# Side-chain swaps in a minibinder against a bacterial DUF7768 domain-containing protein

The binder covers a mixed surface on its target, a bacterial DUF7768 domain-containing protein: a largely nonpolar helical patch, a stretch rich in aspartate and arginine, and loops bearing aromatic side chains. The binder has 77 residues and lays its long first helix across the first two regions, while the end of its second helix and its tail reach the loops. All structures and binding outcomes here are computed predictions, with no affinity measurement behind them.

Target sequence: MLFEKPTSELPVVFTAQSKLHFYCRDAICEFVFNQGAVPVNPFRLYEYFLGDRVDRDLIRQANNNLIRKCDALWVFGETIADGVLFEILYAKKLKMPVKFYTVDSRVELIKEVSVKKLKFEEEVYTSTGLKHKELIEQITDQ

Starting binder: GFKGLSPEEQIDFILEKLEKQLRKREKKSRPIRKQIRAILEKFERGEDITEELVERYLRLVEEAYKVEGSSGYYVFE

Each round applies one or two swaps to the reference, meaning the best design so far, and is compared with it. Swapped residues always belong to the binder.

## Round 1: L15Y and Y65Q

L15, in the first helix, rests on target F86 and L89, while Y65, in the second, lies against target K19. With both swapped, the modelled interface is about unchanged, and the starting design remains the reference. The pose shifts, Y15 keeps only F86, and Q65 has no lasting partner. New contacts along the first helix may offset these losses.

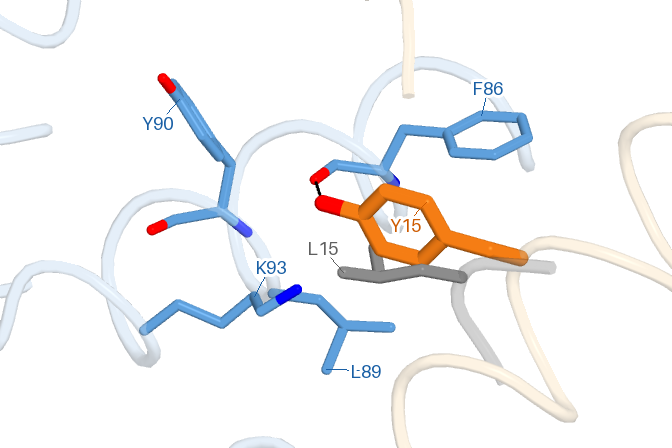
L15Y with target F86, L89, Y90 and K93; close-ups show the old side chain in gray, the new in orange and target residues in blue. Dashes in these pictures mark polar contacts in a single prediction; the text counts only contacts that most of the models share.

## Round 2: E77L

E77, the binder's last residue, only grazes target Y23. The modelled interface improves, and E77L enters the reference. L77 makes no stable target contact, although binder L15 now reaches target Y90 and binder R37 leans on target R53. Removing a negative charge may help indirectly, but no contact of the leucine explains the gain.

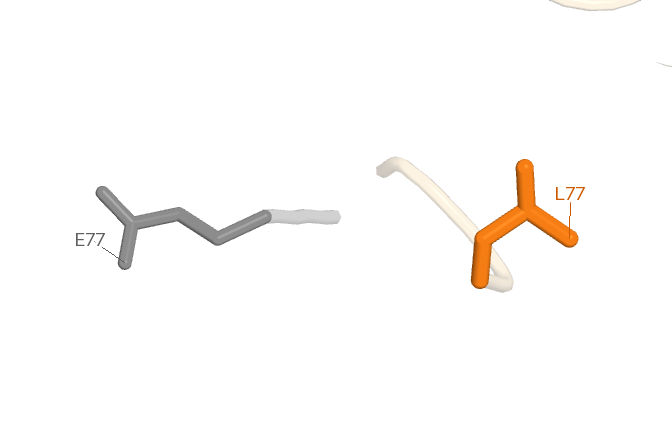
E77L, with the old binder laid onto the new pose and no target residue close enough to draw.

## Round 3: K17R

K17, in the first helix, brushes target S127 and T128. Arginine leaves the modelled interface about level and is not kept. It hydrogen-bonds to the backbone of both residues and lies against T128, but such bonds may do little more than replace bonds to water.

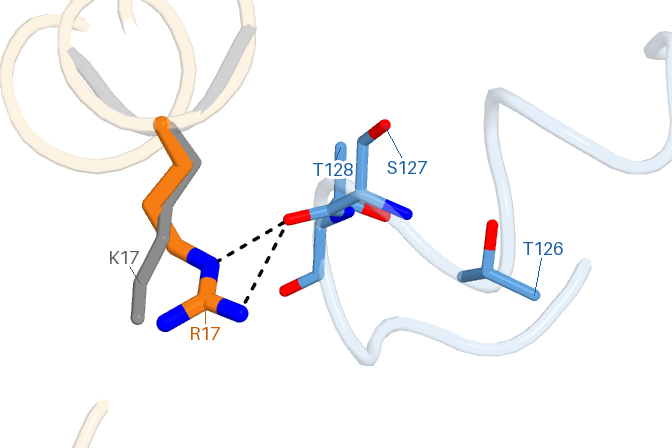
K17R with target T126, S127 and T128.

## Round 4: F76P

In the tail, F76 has only a glancing contact with target Y48. The modelled interface holds steady, and the reference stands. P76 settles against target Y23, a gain perhaps cancelled as binder I11 and L15 lose target L89 and Y90, respectively.

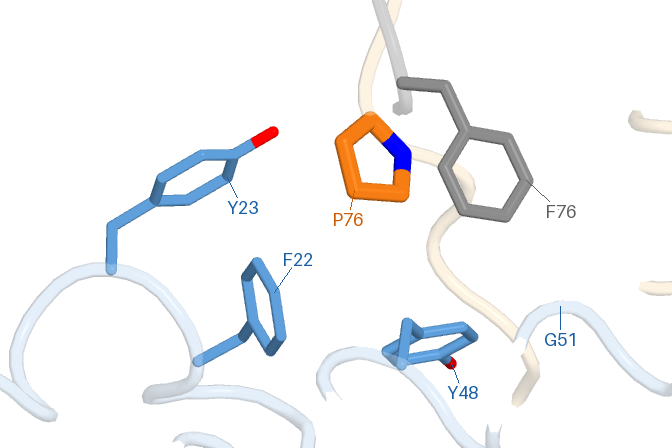
F76P with target F22, Y23, Y48 and G51.

## Round 5: R23Y and S70K

R23, in the first helix, forms a salt bridge with target D57, and S70, in the tail, hydrogen-bonds to target E121 and E123. The pair makes no clear difference to the modelled interface and is dropped. The new tyrosine merely skims D57, and the lysine skims target L20, suggesting that the original polar links are dispensable.

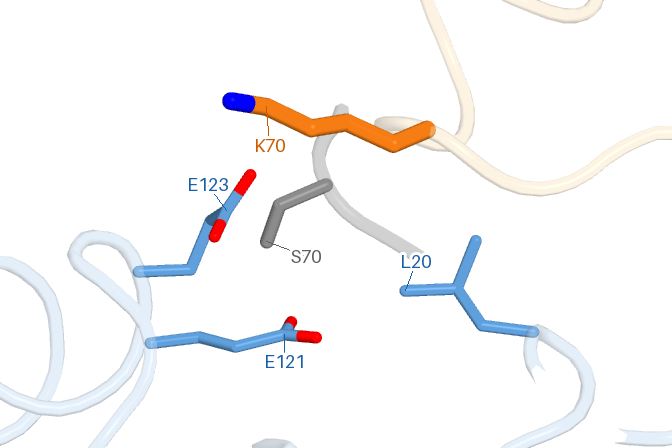
S70K with target L20, E121 and E123.

## Round 6: L18W

L18, in the first helix, nestles among target D82, L85, F86 and T128. The modelled interface deteriorates sharply, so leucine stays. W18 meets target D82, G83 and F86 but loses L85 and T128. The indole is probably too bulky for the space that leucine fills.

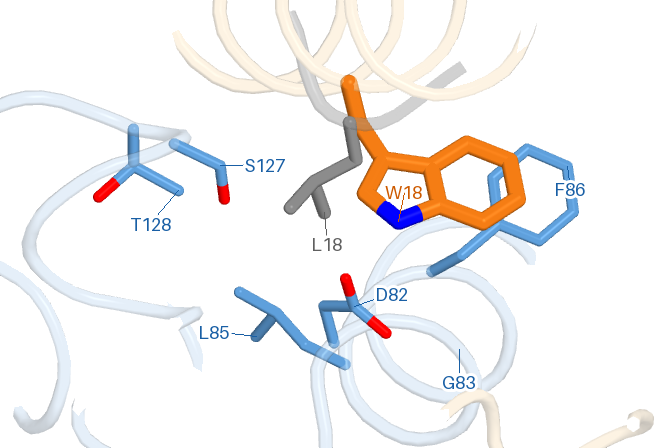
L18W with target D82, G83, L85, F86, S127 and T128.

## Round 7: I11S

I11, early in the first helix, lies against target L89. Little changes in the quality of the modelled interface, and the swap is set aside. S11 hardly reaches target L89 or Q138, which suggests that this nonpolar contact contributes little by itself.

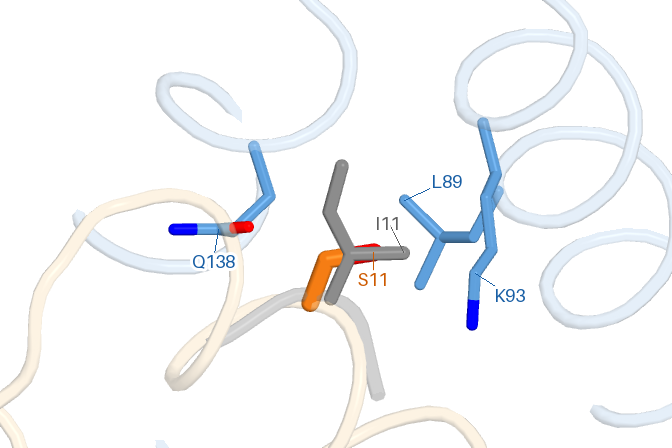
I11S with target L89, K93 and Q138.

## Round 8: L15Q and V75Y

L15 covers target F86, L89 and Y90, while V75, in the tail, grazes target Y23. The modelled interface is comparable, and neither swap is retained. Q15 keeps F86 and L89 and hydrogen-bonds to target K93 and the F86 backbone. Y75 meets target G51 and hydrogen-bonds to target D52. These polar gains may simply balance lost nonpolar contact.

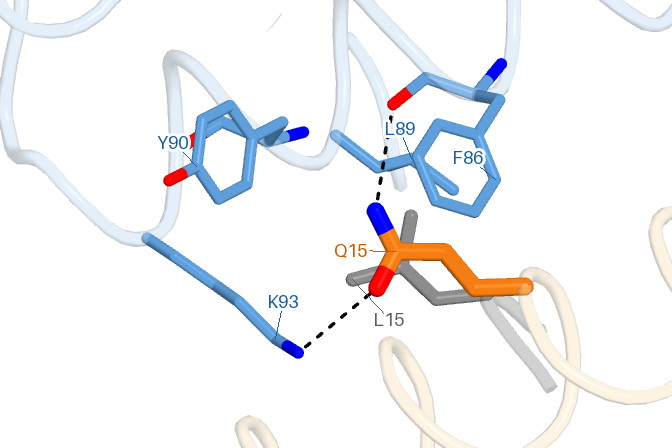
L15Q with target F86, L89, Y90 and K93.

## Round 9: F13Y

F13, in the first helix, is in marginal contact with target T128. The modelled interface neither improves nor deteriorates appreciably, leaving the reference as it is. Y13 is just as marginal, and its hydroxyl apparently finds no partner on the target.

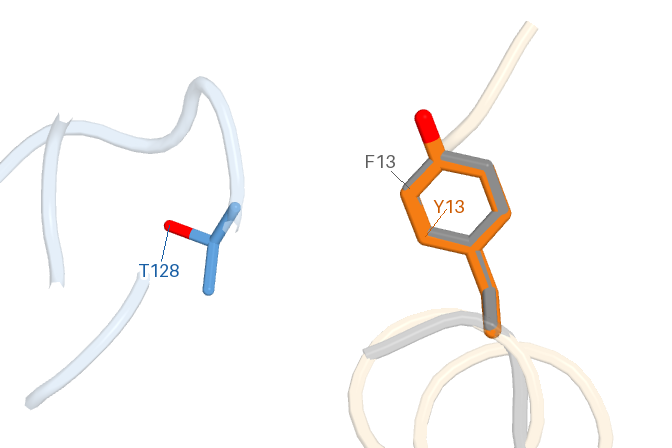
F13Y with target T128.

## Round 10: R37E

R37, late in the first helix, hydrogen-bonds to the backbone of target G51 and lies against target R53 despite their shared charge. With the charge reversed, the modelled interface deteriorates, and arginine is retained. E37 loses both contacts and sits near target D52. The missing backbone bond and repulsion between carboxylates are likely causes.

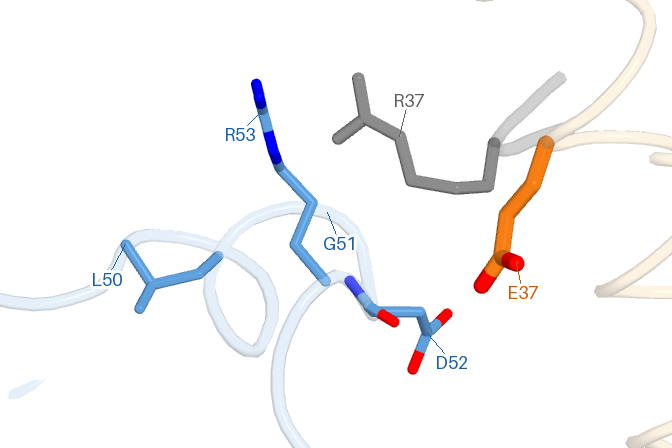
R37E with target L50, G51, D52 and R53.

## Round 11: L15V and S70N

L15 spans target F86, L89 and Y90, and S70 bonds to target E121 and E123. The modelled interface stays roughly even, so the pair is not adopted. V15 reaches only F86, while N70 rests on E123 without the hydrogen bonds. New contacts from binder I11 and K17 may compensate.

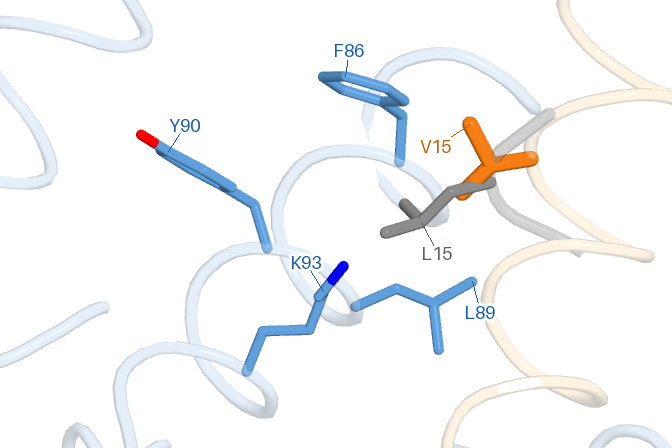
L15V with target F86, L89, Y90 and K93.

## Round 12: R33K

R33, in the first helix, forms a salt bridge with target D52 and lies alongside target R56. Lysine gives a similar modelled interface and is not carried forward. It preserves the salt bridge, so either positive side chain seems to serve.

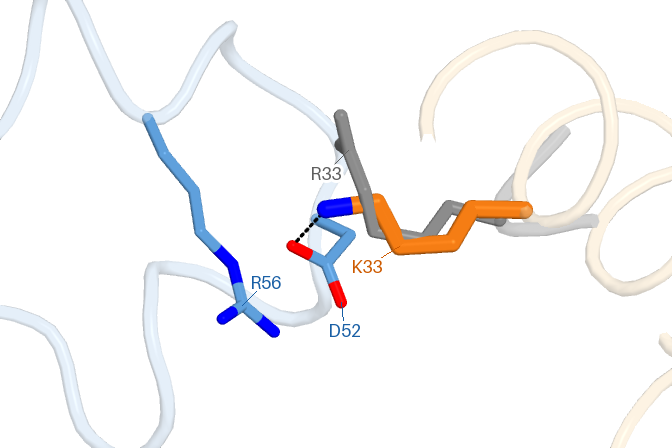
R33K with target D52 and R56.

## Round 13: L18A and R33Q

L18 sits between target D82, L85, F86 and T128, and R33 pairs with target D52. A large deterioration of the modelled interface follows, and both swaps are discarded. A18 retains only F86, and Q33 gives up the salt bridge. An underfilled site at position 18 is a plausible cause, but its effect cannot be separated from that of the lost charge.

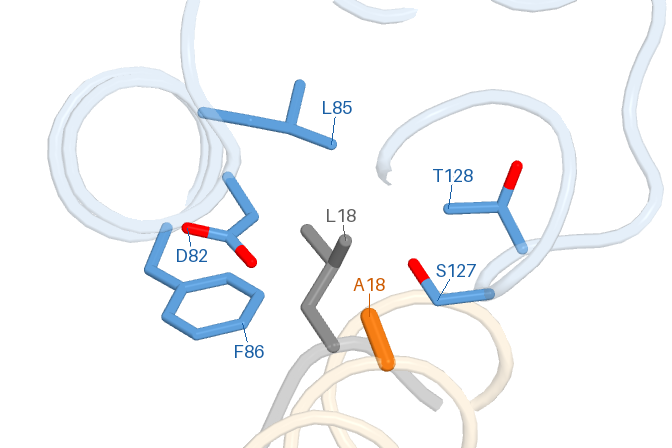
L18A with target D82, L85, F86, S127 and T128.

## Round 14: I11T and K17Y

I11 contacts target L89, whereas K17 only skirts target S127 and T128. The modelled interface deteriorates, and the reference is kept. T11 largely lets go of L89, while Y17 lies against both S127 and T128. Because serine is tolerated at position 11, suspicion falls on the tyrosine or the combination, though the contacts do not settle the matter.

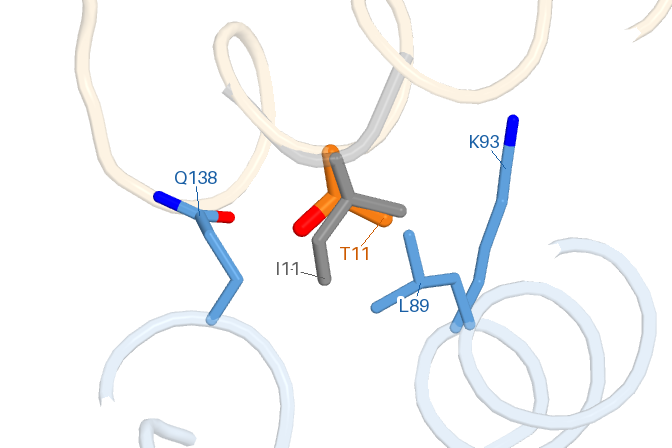
I11T with target L89, K93 and Q138.

## Round 15: F13Y and S70A

F13 grazes target T128, and S70 hydrogen-bonds to target E121 and E123. Here the modelled interface improves, and both swaps join E77L in the reference. Y13 remains peripheral, but A70 changes partners, resting on target K19 and L20 and bonding through its backbone to target Y48. Since F13Y alone is neutral, S70A probably drives the gain, possibly with help from the tyrosine. A small nonpolar residue may let the tail settle in a way that serine, lysine and asparagine do not.

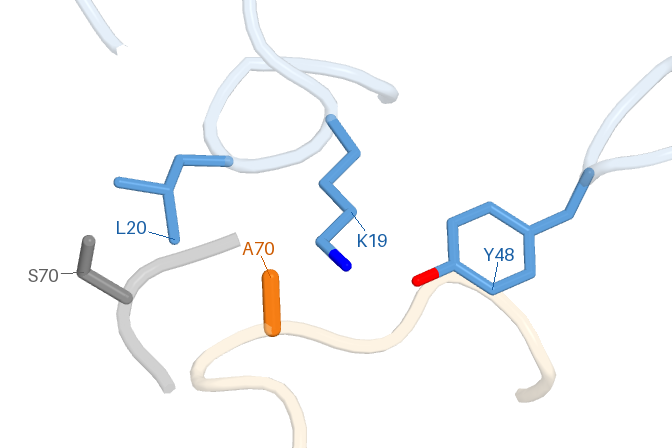
S70A with target K19, L20 and Y48, the old binder laid onto the new pose.

## Round 16: E19L

E19, in the first helix, scarcely reaches target F86. The modelled interface deteriorates markedly, and glutamate stays. L19 leans on target R60, while binder L22 loses target R60 and G83. The new leucine may displace its neighbour, and a negative charge may suit the surroundings of R60 even without a salt bridge.

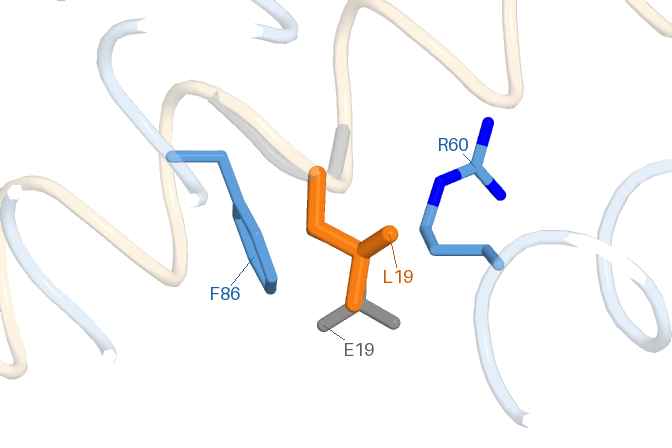
E19L with target R60 and F86.

## Round 17: L15Q and L40R

L15 rests on target F86 and L89, and L40, far along the same helix, on target G51. Together the swaps make the modelled interface deteriorate steeply, and neither is kept. Q15 repeats its round 8 contacts, while R40 stays against G51 and hydrogen-bonds to its backbone. The earlier tolerance of glutamine points toward L40R, perhaps through added positive charge near target R53, but neither swap is tested alone.

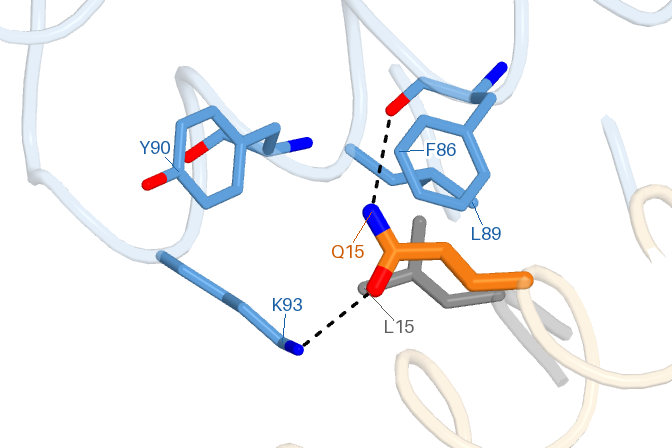
L15Q with target F86, L89, Y90 and K93.

## Round 18: E44Y and S71F

E44, near the end of the first helix, forms a salt bridge with target R53, and S71, in the tail, brushes target Y23 and Y48. The modelled interface deteriorates, so the pair is dropped. Y44 finds no steady partner and F71 only grazes Y48, so a salt bridge seems to be lost for little return.

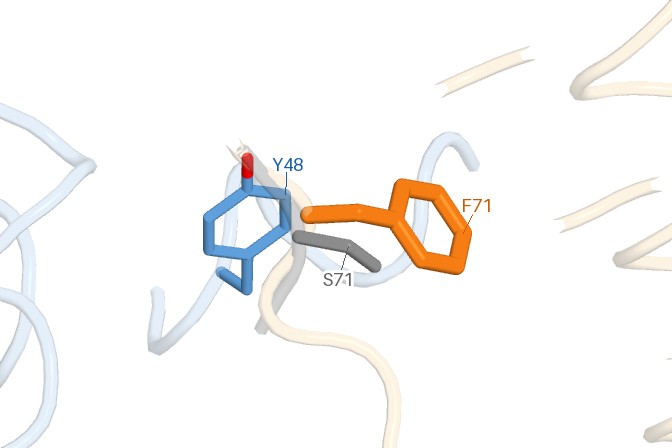
S71F with target Y48.

## Round 19: L22T and R30K

Midway along the first helix, L22 fits against target R60, D82 and G83, while R30 just reaches target D55. With these swaps the modelled interface deteriorates, and the reference stands. T22 keeps only faint contact with R60 and D82, and K30 has no stable partner. Lost packing at position 22 is the likelier cause, though it is not isolated.

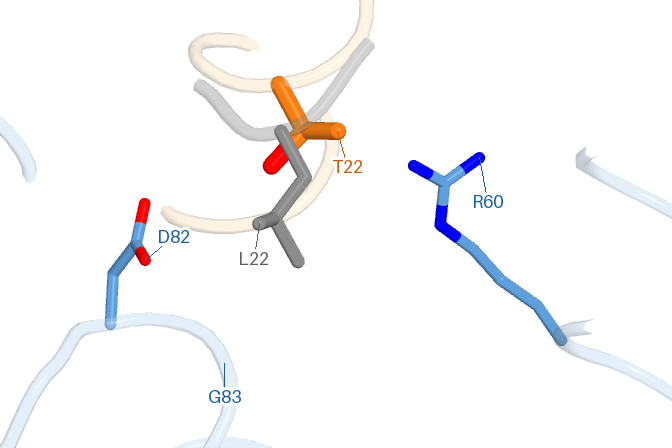
L22T with target R60, D82 and G83.

## The design carrying F13Y, S70A and E77L

The best design overall comes from round 15. Its modelled interface is greatly improved over that of the starting binder and is predicted with confidence.

Final binder: GFKGLSPEEQIDYILEKLEKQLRKREKKSRPIRKQIRAILEKFERGEDITEELVERYLRLVEEAYKVEGASGYYVFL

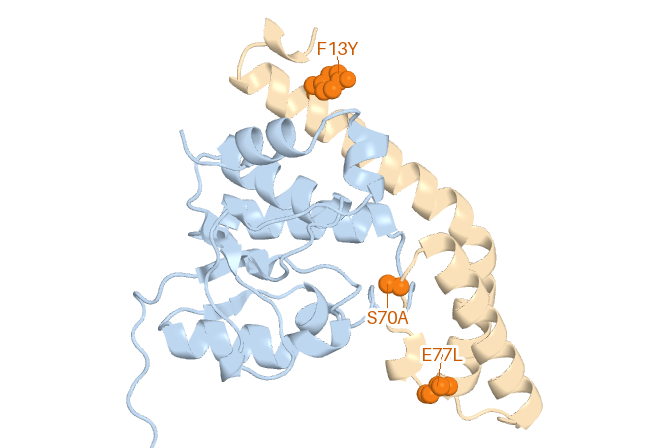
The whole final complex, with the target in pale blue, the binder in pale orange and the side chains changed by F13Y, S70A and E77L as orange spheres.

## What the target asks of a binder

The predictions favor a helix that presents medium-sized aliphatic side chains. Binder I14 and L15 cover the patch around target L89, binder L18 fits among target D82, L85, F86 and T128, and binder L22 meets target R60, D82 and G83. Position 18 appears to need leucine's size, whereas position 15 accepts several substitutes.

Along the charged stretch, the models favor keeping binder E19 acidic, a positive residue at binder position 33 for target D52, binder R37 for the backbone of target G51, and binder E44 for target R53. In the tail, they prefer alanine at position 70, against target K19 and L20, and leucine over glutamate at position 77.

The predictions argue against tryptophan at binder position 18, leucine at 19 and glutamate at 37. Paired swaps also warn, less certainly, against shrinking L18 or L22, placing arginine at 40 or removing the charge at 44. Extra hydrogen bonds alone, as with K17R, do not reliably strengthen predicted binding.